The target is a DUF222 domain-containing protein from Acidobacteriota.

Target sequence: MSQPHDPFQNLPDSARLWLVALDRPLSGEARARLQEGMEAILGQWRHKGHAYQGAFALVRDRILAVAEPDLASAPSGCAIDGMLRKVRHLVAGLDLGEVDAASAVLVDAGGLRAVPKAELEARLQDGSLGPDTPVLDLSLYTVGDLRAGKLEAPLARTWIGRKFKVA

Starting minibinder sequence: SPLEEFMAEFAARYAQNSGILTPRERAQLDEEFGDVEDGVRRAAEAGELTEDKSDELMFQLAQVFNHLEQLIERNERAAAQ

Here is the predicted structure of the unmutated complex.
Amino acid sequence: MSQPHDPFQNLPDSARLWLVALDRPLSGEARARLQEGMEAILGQWRHKGHAYQGAFALVRDRILAVAEPDLASAPSGCAIDGMLRKVRHLVAGLDLGEVDAASAVLVDAGGLRAVPKAELEARLQDGSLGPDTPVLDLSLYTVGDLRAGKLEAPLARTWIGRKFKVA
Amino acid sequence: SPLEEFMAEFAARYAQNSGILTPRERAQLDEEFGDVEDGVRRAAEAGELTEDKSDELMFQLAQVFNHLEQLIERNERAAAQ
Repeated sequence: MSQPHDPFQNLPDSARLWLVALDRPLSGEARARLQEGMEAILGQWRHKGHAYQGAFALVRDRILAVAEPDLASAPSGCAIDGMLRKVRHLVAGLDLGEVDAASAVLVDAGGLRAVPKAELEARLQDGSLGPDTPVLDLSLYTVGDLRAGKLEAPLARTWIGRKFKVA
Repeated sequence: SPLEEFMAEFAARYAQNSGILTPRERAQLDEEFGDVEDGVRRAAEAGELTEDKSDELMFQLAQVFNHLEQLIERNERAAAQ
């Protein structure tokens, strides 16, 4: 059962979380190569010279979640940018795309479906997207938010809903 | 950046409050957050920000708000024991 296993089980709820949505679900060799690359990136990650033990998971086979153990000390912007650049390089090297954070990732019976940000206003106007449409909230900040099930939310409750004043 | 400065002031004022927010204080937090979002939106409408920069700032604001929500919930849990 994938839900009982918590890849972040050794991290507190306050642990900082980053989410990277991939343009397709991964399985097989692509998934294994992503996991190997992520292990290498996290094994080398330093924050202000200190050894760092982050964790990662591929949520719903498509959302790369990366977490760090410590919110008590603010990480430097350079360290975070360096880690994210390495992650983006890994993703590109596997011939994967990243879904723009300003896109809506819809949740439906067929799985996750990205709607490009350029299409959002038109779909809100024609009613194919609405305030109650289930989407992923890629702006989650902590492992605790992920554990609480806040990744999926009505569109109106996400920052995208606020951008377009969907209420 | 100027947005990071606003976020830091916002966070210092509300997220590090050792007490439980009253309903009035919570409403004020929500209003001030909305005012910052409106400011980003108005700057983009005025051509002072590109759409991509506006989206970046709105996403960062959402992350800050989610962080503040986590801290508020933590304080409430600690007070309830």

All structures and binding outcomes here are computer predictions, not measurements.

Problem: The starting design is the first template, the best design so far, against which a variant is judged. Its Gln63, on helix 3, rests against target Ser139. Does Q63S leave predicted binding intact?

Solution: No, it impairs predicted binding, so the template stays. Serine only grazes target Arg16, Ser139 and Tyr141, and may be too short to replace glutamine's packing in this pose.

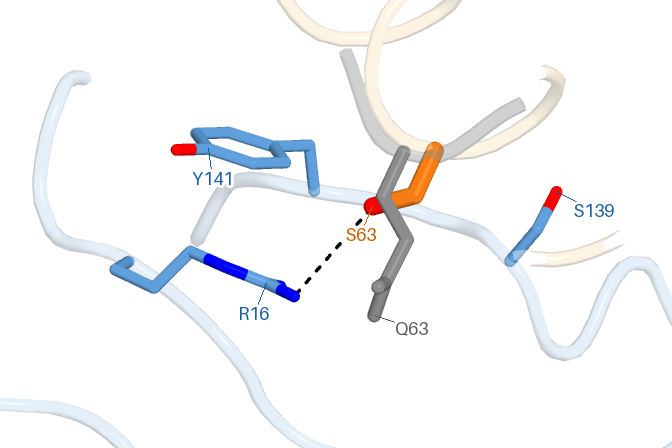
Q63S near target Arg16, Ser139 and Tyr141, with the old side chain gray, the new one orange and target residues blue. Only one of the repeated predictions is pictured each time, with dashes for its possible hydrogen bonds; the text counts only contacts that most of the models share.

Problem: Binder Ile20, on helix 1, makes no lasting target contact. Which way does predicted affinity move with I20L?

Solution: It stays about level, and the template is unchanged. Leucine makes no lasting contact either, which probably explains why this conservative mutation matters little.

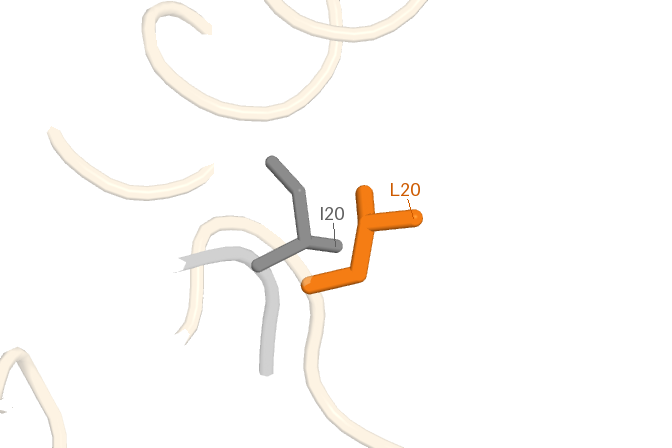
I20L, with no target residue close enough to draw.

Problem: Binder Ala62, on helix 3, sits against target Trp159. Would dropping A62F from the panel mean missing a better predicted binder?

Solution: No, drop it; predicted binding declines. Phenylalanine reaches target Ser139, Thr158, Trp159 and Arg162, but binder Asp55, Asn66 and Glu73 each lose an interaction. The bulky ring may keep the helix from seating properly.

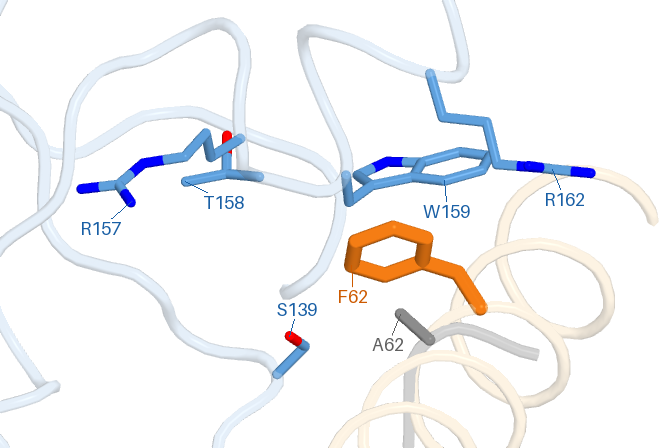
A62F among target Ser139, Thr158, Trp159 and Arg162.

Problem: Binder Ala62, Gln63 and Gln70 touch target Trp159, Ser139 and Thr142, respectively. Would A62S/Q63P/Q70D be expected to bind less well than the template?

Solution: Yes, far less well in the model, and it is discarded. Ser62 hydrogen-bonds to target Trp159 and Arg162, Pro63 meets Tyr141, and Asp70 pairs with Lys150 and Arg157. However, the binder shifts, losing its Glu37 salt bridge and its Met58 contact with target Trp159. Proline may distort helix 3, though its effect is not isolated.

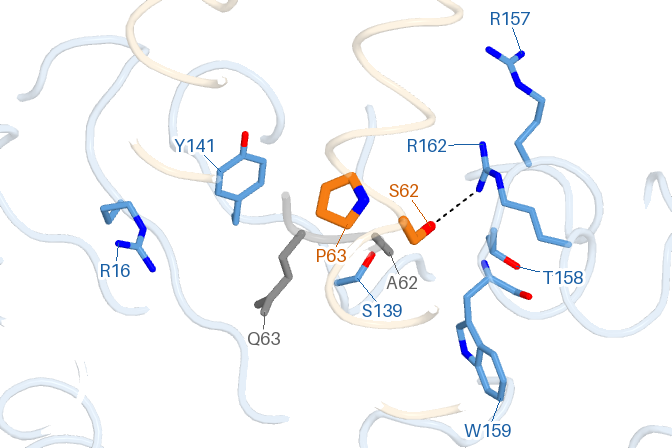
A62S/Q63P near target Ser139, Tyr141, Trp159 and Arg162.

Problem: On binder helix 2, Asp38 grazes target Lys165, while Arg41 lies against that like-charged lysine and hydrogen-bonds to the target's Arg162 backbone. Binder His67 touches target Tyr141. Good or bad for predicted binding: D38Y/R41Q/H67I?

Solution: Very bad, and the template stays. The model finds no reliable bound arrangement, so contacts cannot show which mutation is responsible.

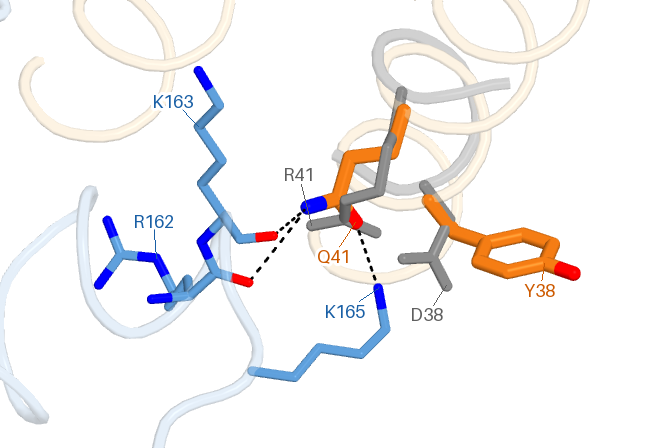
D38Y/R41Q near target Arg162, Lys163 and Lys165.

Problem: Binder Asp52 forms a salt bridge with target Lys117. Binder Gln63 touches target Ser139, to which binder Asn66 hydrogen-bonds. Does D52M/Q63E/N66A leave predicted binding intact?

Solution: No, predicted binding is severely impaired, with no dependable pose, and the variant is dropped. Methionine cannot form the salt bridge, nor alanine the side-chain hydrogen bonds, so either loss could contribute, as could the new charge.

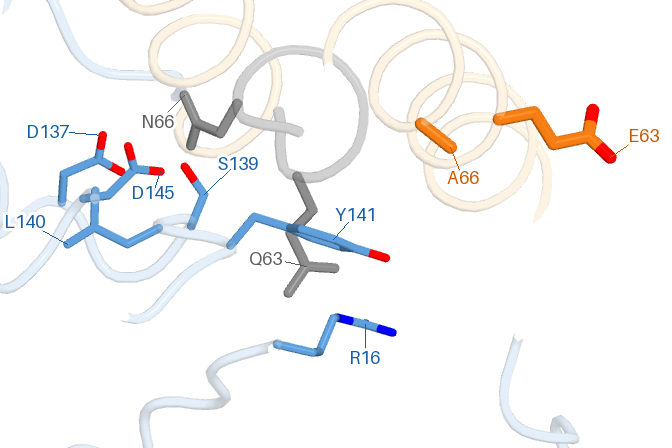
Q63E/N66A laid onto the template's pose, near target Arg16, Asp137, Ser139 and Tyr141.

Problem: Binder Phe59, on helix 3, nestles among target Ala101, Leu138, Ser139 and Trp159. Which way does predicted affinity move with F59W?

Solution: Sharply downward, so Phe59 stays. The model cannot place the variant with confidence. Tryptophan's larger ring system probably fits this mostly nonpolar pocket poorly.

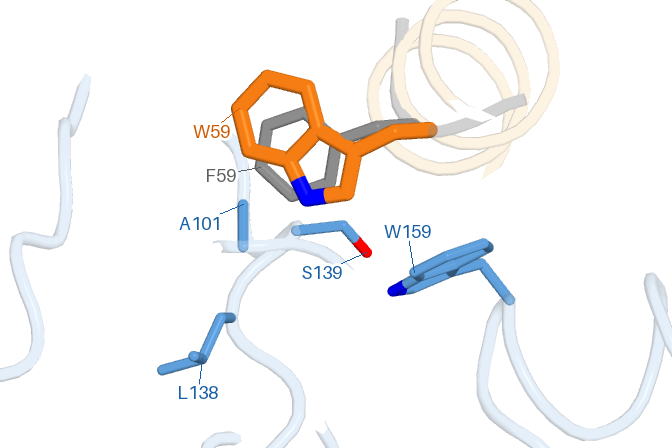
F59W among target Ala101, Leu138, Ser139 and Trp159.

Problem: Binder Asn66, on helix 3, hydrogen-bonds to the backbone and side chain of target Ser139. Would skipping N66H mean missing a better predicted binder?

Solution: Yes, keep it; it is predicted to bind better and becomes the template. Histidine hydrogen-bonds to target Asp137 and Ser139 and lies against Ser139 and Leu140. Its ring seems to suit this loop by offering both polar atoms and a packing surface.

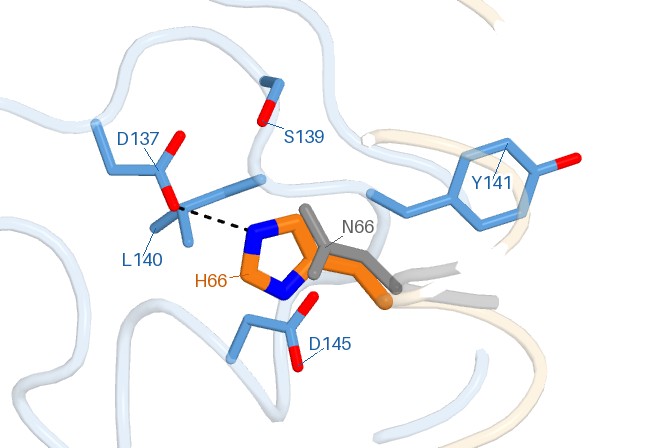
N66H beside target Asp137, Ser139 and Leu140.

Problem: Binder Phe59 occupies the pocket formed by target Ala101, Leu138, Ser139 and Trp159. Would F59G be expected to bind less well than the template?

Solution: Yes, far less well by prediction, with no trustworthy pose, so it is dropped. Glycine removes the ring and may loosen the helix. Together with F59W, this suggests that the pocket favors a side chain of about phenylalanine's size.

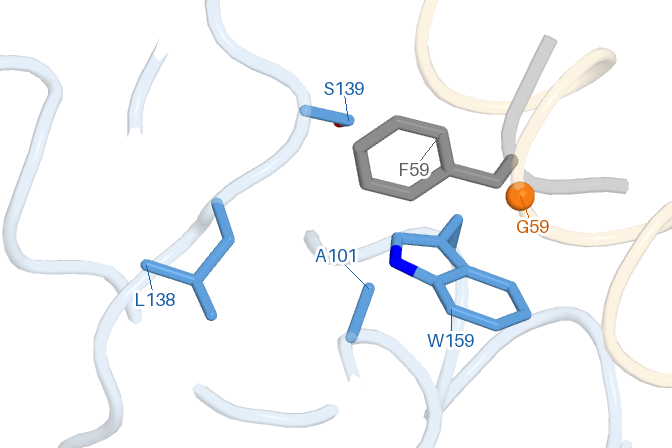
F59G laid onto the template's pose, among target Ala101, Leu138, Ser139 and Trp159.

Problem: In the His66 template, binder Gln63 rests against target Ser139 and Tyr141. Good or bad for predicted binding: Q63S?

Solution: Bad, and the template stays. Serine touches target Ser139 and hydrogen-bonds to its backbone, but no longer packs against Tyr141. In this setting the new bond apparently does not repay the lost packing.

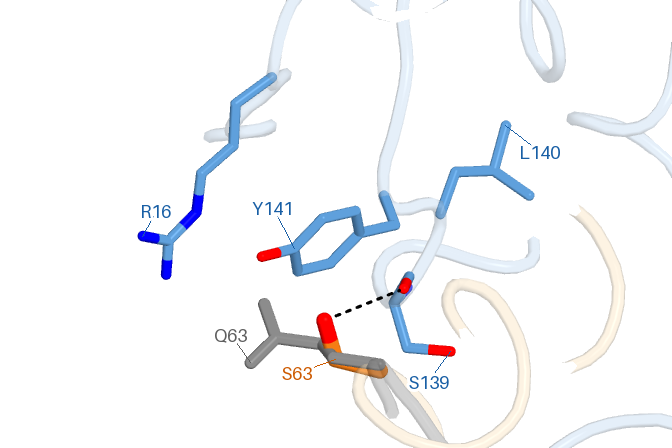
Q63S near target Arg16, Ser139, Leu140 and Tyr141.

Problem: Binder Glu37 forms a salt bridge with target Arg162, binder Glu51 grazes target Lys163, and binder Gln63 touches target Ser139 and Tyr141. Does E37R/E51K/Q63L leave predicted binding intact?

Solution: No, predicted binding falls steeply, and the variant is discarded. No reliable complex emerges. Two charge reversals facing basic target residues plausibly cause repulsion, although Leu63 may also contribute.

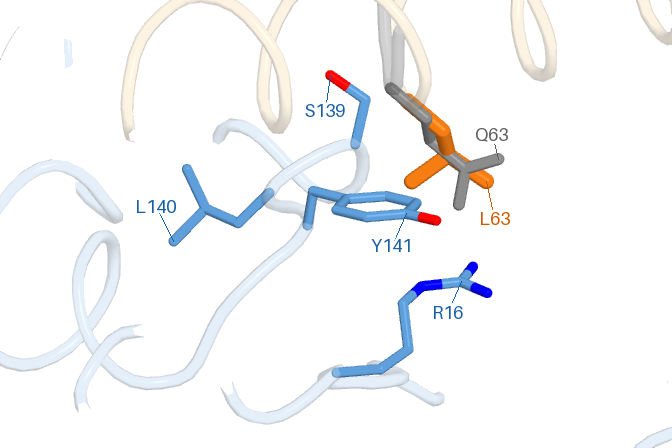
Q63L laid onto the template's pose, near target Arg16, Ser139, Leu140 and Tyr141.

Problem: Binder Glu5, on helix 1, has no stable target contact. Binder Ala62 touches target Trp159, and binder Gln63 touches target Ser139 and Tyr141. Which way does predicted affinity move with E5D/A62S/Q63S?

Solution: Strongly upward, making this the template. Asp5 forms a salt bridge with target Lys165, both serines hydrogen-bond to target Ser139, and Ser62 still meets Trp159. Helix 1 engages further, with binder Pro2 against target Lys163 and binder Phe6 and Glu9 at target Arg162. Meanwhile, binder Glu37 and Arg41 give up their bonds to that arginine. Since Q63S alone is unfavorable, the gain may depend on this rearrangement, but no single mutation can take the credit.

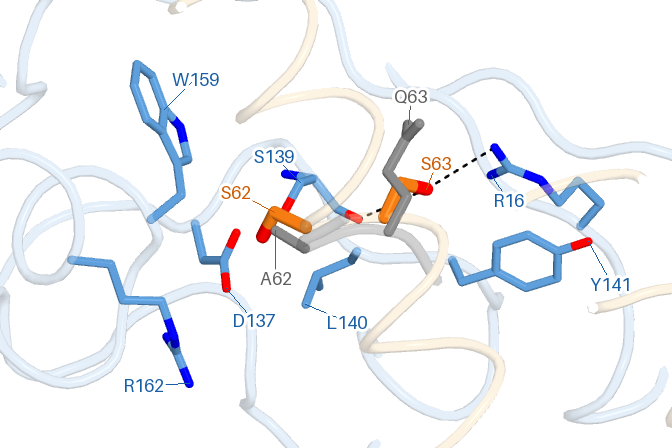
A62S/Q63S near target Ser139, Tyr141, Trp159 and Arg162.

Problem: Binder Glu48, in a loop, has no lasting target contact. Binder Ser63 hydrogen-bonds to the target's Ser139 backbone, and binder Gln70 brushes target Thr142. Would leaving out E48A/S63Q/Q70W mean missing a better predicted binder?

Solution: No, leave it out; predicted binding declines greatly. Larger side chains at 63 and 70 might crowd the interface, but without a credible pose the cause is unresolved.

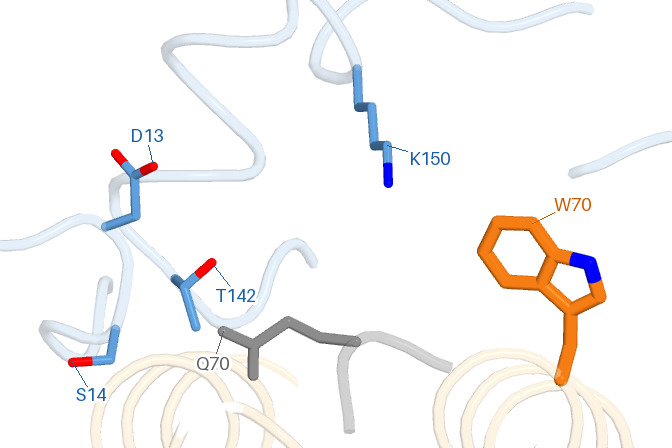
Q70W laid onto the template's pose, near target Asp13, Ser14, Thr142 and Lys150.

Problem: On binder helix 3, Phe65 has no steady partner on the target, while Gln70 and Arg74 only brush target Thr142 and Ser14, respectively. Would F65E/Q70N/R74K be expected to bind less well than the template?

Solution: No, it is predicted to bind better and becomes the template. Glu65 forms a salt bridge with target Arg162, Asn70 hydrogen-bonds to target Asp145, and Lys74 makes no lasting contact. The new polar pairs plausibly outweigh losses that include binder Asp5's salt bridge, though their shares are unknown.

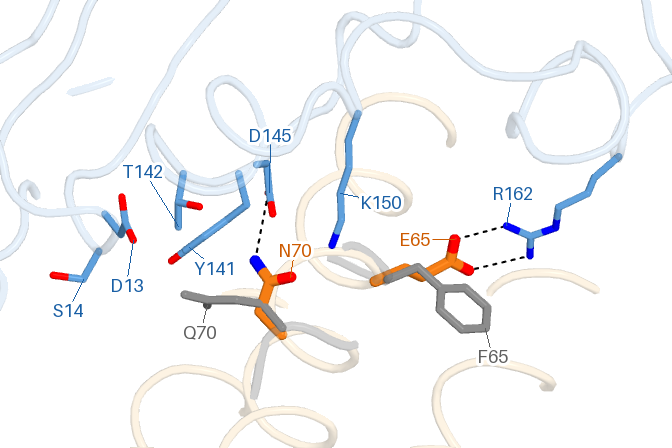
F65E/Q70N near target Thr142, Asp145 and Arg162.

Problem: Binder Phe6, on helix 1, lies against target Trp159, Arg162 and Lys163. Good or bad for predicted binding: F6I?

Solution: Neither, so the template keeps Phe6. Isoleucine touches only target Arg162, while binder Asp5 regains its salt bridge to target Lys165. That may compensate, or the ring's extra contacts may simply add little.

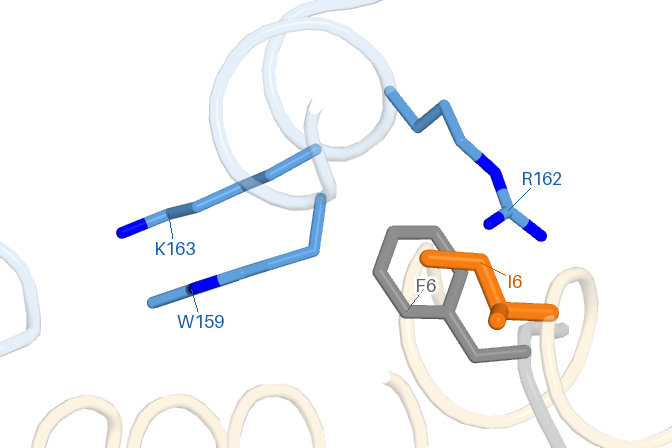
F6I beside target Trp159, Arg162 and Lys163.

Problem: Binder Ser63 hydrogen-bonds to target Arg16 and Ser139, binder Glu65 pairs with target Arg162, and binder Asn70 bonds to target Asp145. Does S63Q/E65Y/N70Y leave predicted binding intact?

Solution: No, predicted binding is greatly impaired, and the template stays. Gln63 rests against target Ser139 and Tyr141, Tyr65 finds no stable partner, and Tyr70 meets target Asp13, Ser14 and Thr142, bonding to the Ser14 backbone. Binder Pro2 and Phe6 lose contacts as binder Glu37 returns to target Arg162. The new packing apparently cannot replace the lost polar bonds and helix 1 contacts.

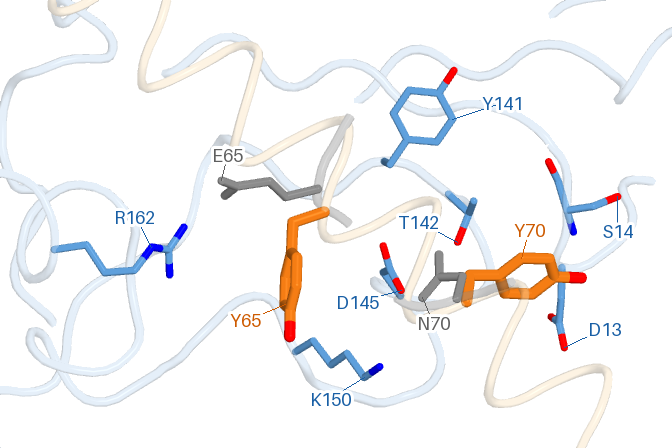
E65Y/N70Y near target Asp13, Ser14, Thr142, Asp145 and Arg162.

Problem: Binder Glu32, on helix 2, hydrogen-bonds to target Tyr141. Binder Glu51 forms a salt bridge with target Lys163, and binder Ser63 bonds to target Arg16 and Ser139. Which way does predicted affinity move with E32A/E51Q/S63F?

Solution: Steeply downward, and the variant is dropped. The model settles on no convincing pose. Lost polar interactions and added bulk at 63 are both plausible causes, and they cannot be separated here.

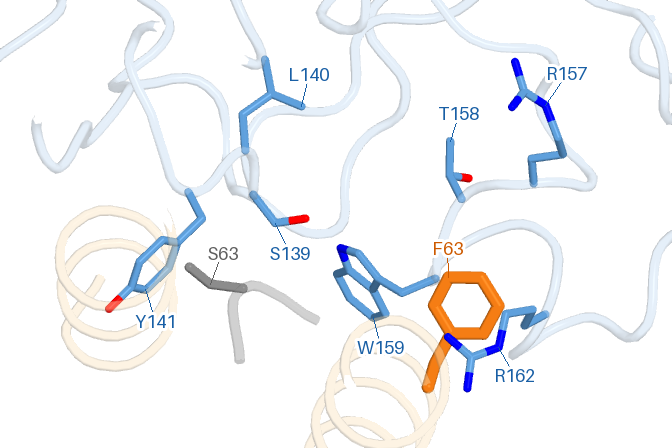
S63F laid onto the template's pose, near target Ser139, Leu140, Tyr141 and Trp159.

Problem: Binder Glu65 forms a salt bridge with target Arg162. Would dropping E65Y mean missing a better predicted binder?

Solution: No, drop it; this mutation alone greatly weakens predicted binding. Tyrosine makes no lasting contact, binder Pro2 and Phe6 lose packing, and binder Glu37 and Arg41 bond to target Arg162 again. Glutamate's charge probably helps hold that arginine in the arrangement that engages helix 1.

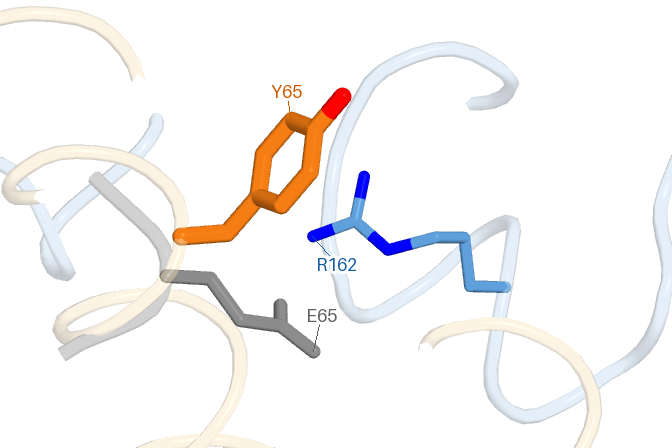
E65Y beside target Arg162.

The best design overall carries E5D/A62S/Q63S/F65E/N66H/Q70N/R74K. It has a confidently modelled interface and is predicted to bind far better than the starting design.

Final sequence: SPLEDFMAEFAARYAQNSGILTPRERAQLDEEFGDVEDGVRRAAEAGELTEDKSDELMFQLSSVEHHLENLIEKNERAAAQ

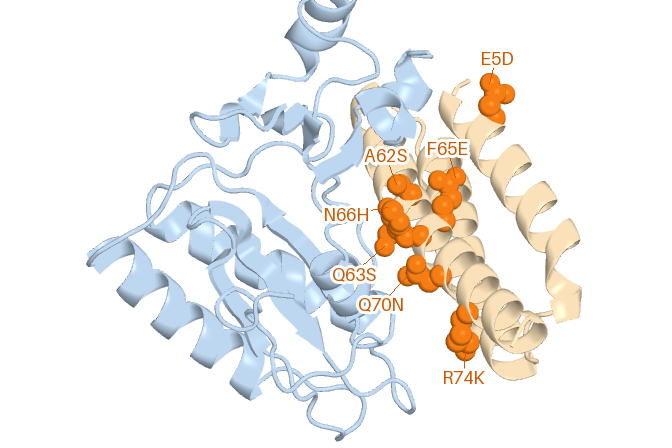
The final complex, with the target pale blue, the binder pale orange and side chains that differ from the start as orange spheres.

The predictions favor a binder whose helix 3 lies against target Trp159 and the loop from Asp137 to Tyr141. Single mutations give the clearest preferences: phenylalanine at binder position 59 to fill the pocket, histidine at 66 to bond and pack against the loop, and glutamate at 65 to pair with target Arg162. Position 62 favors a small side chain. Serine at 63 is favored only in combination, here with Asp5 and Ser62, and Asn70, which bonds to target Asp145, is likewise supported only as part of a group.

Around this core, the favored design sets acidic Glu9, Glu51, Asp52 and Asp55 against the target's basic Lys117, Arg162 and Lys163. Binder Met58 packs against target Trp159, and binder Glu32 and His67 hold target Tyr141. Binder position 6 tolerates isoleucine, and position 20 leucine. The predictions argue against glycine or tryptophan at 59, phenylalanine at 62 and tyrosine at 65. Less directly, they also disfavor proline within helix 3, large aromatics at 63 or 70, and removing or reversing negative charges that face the target's basic residues.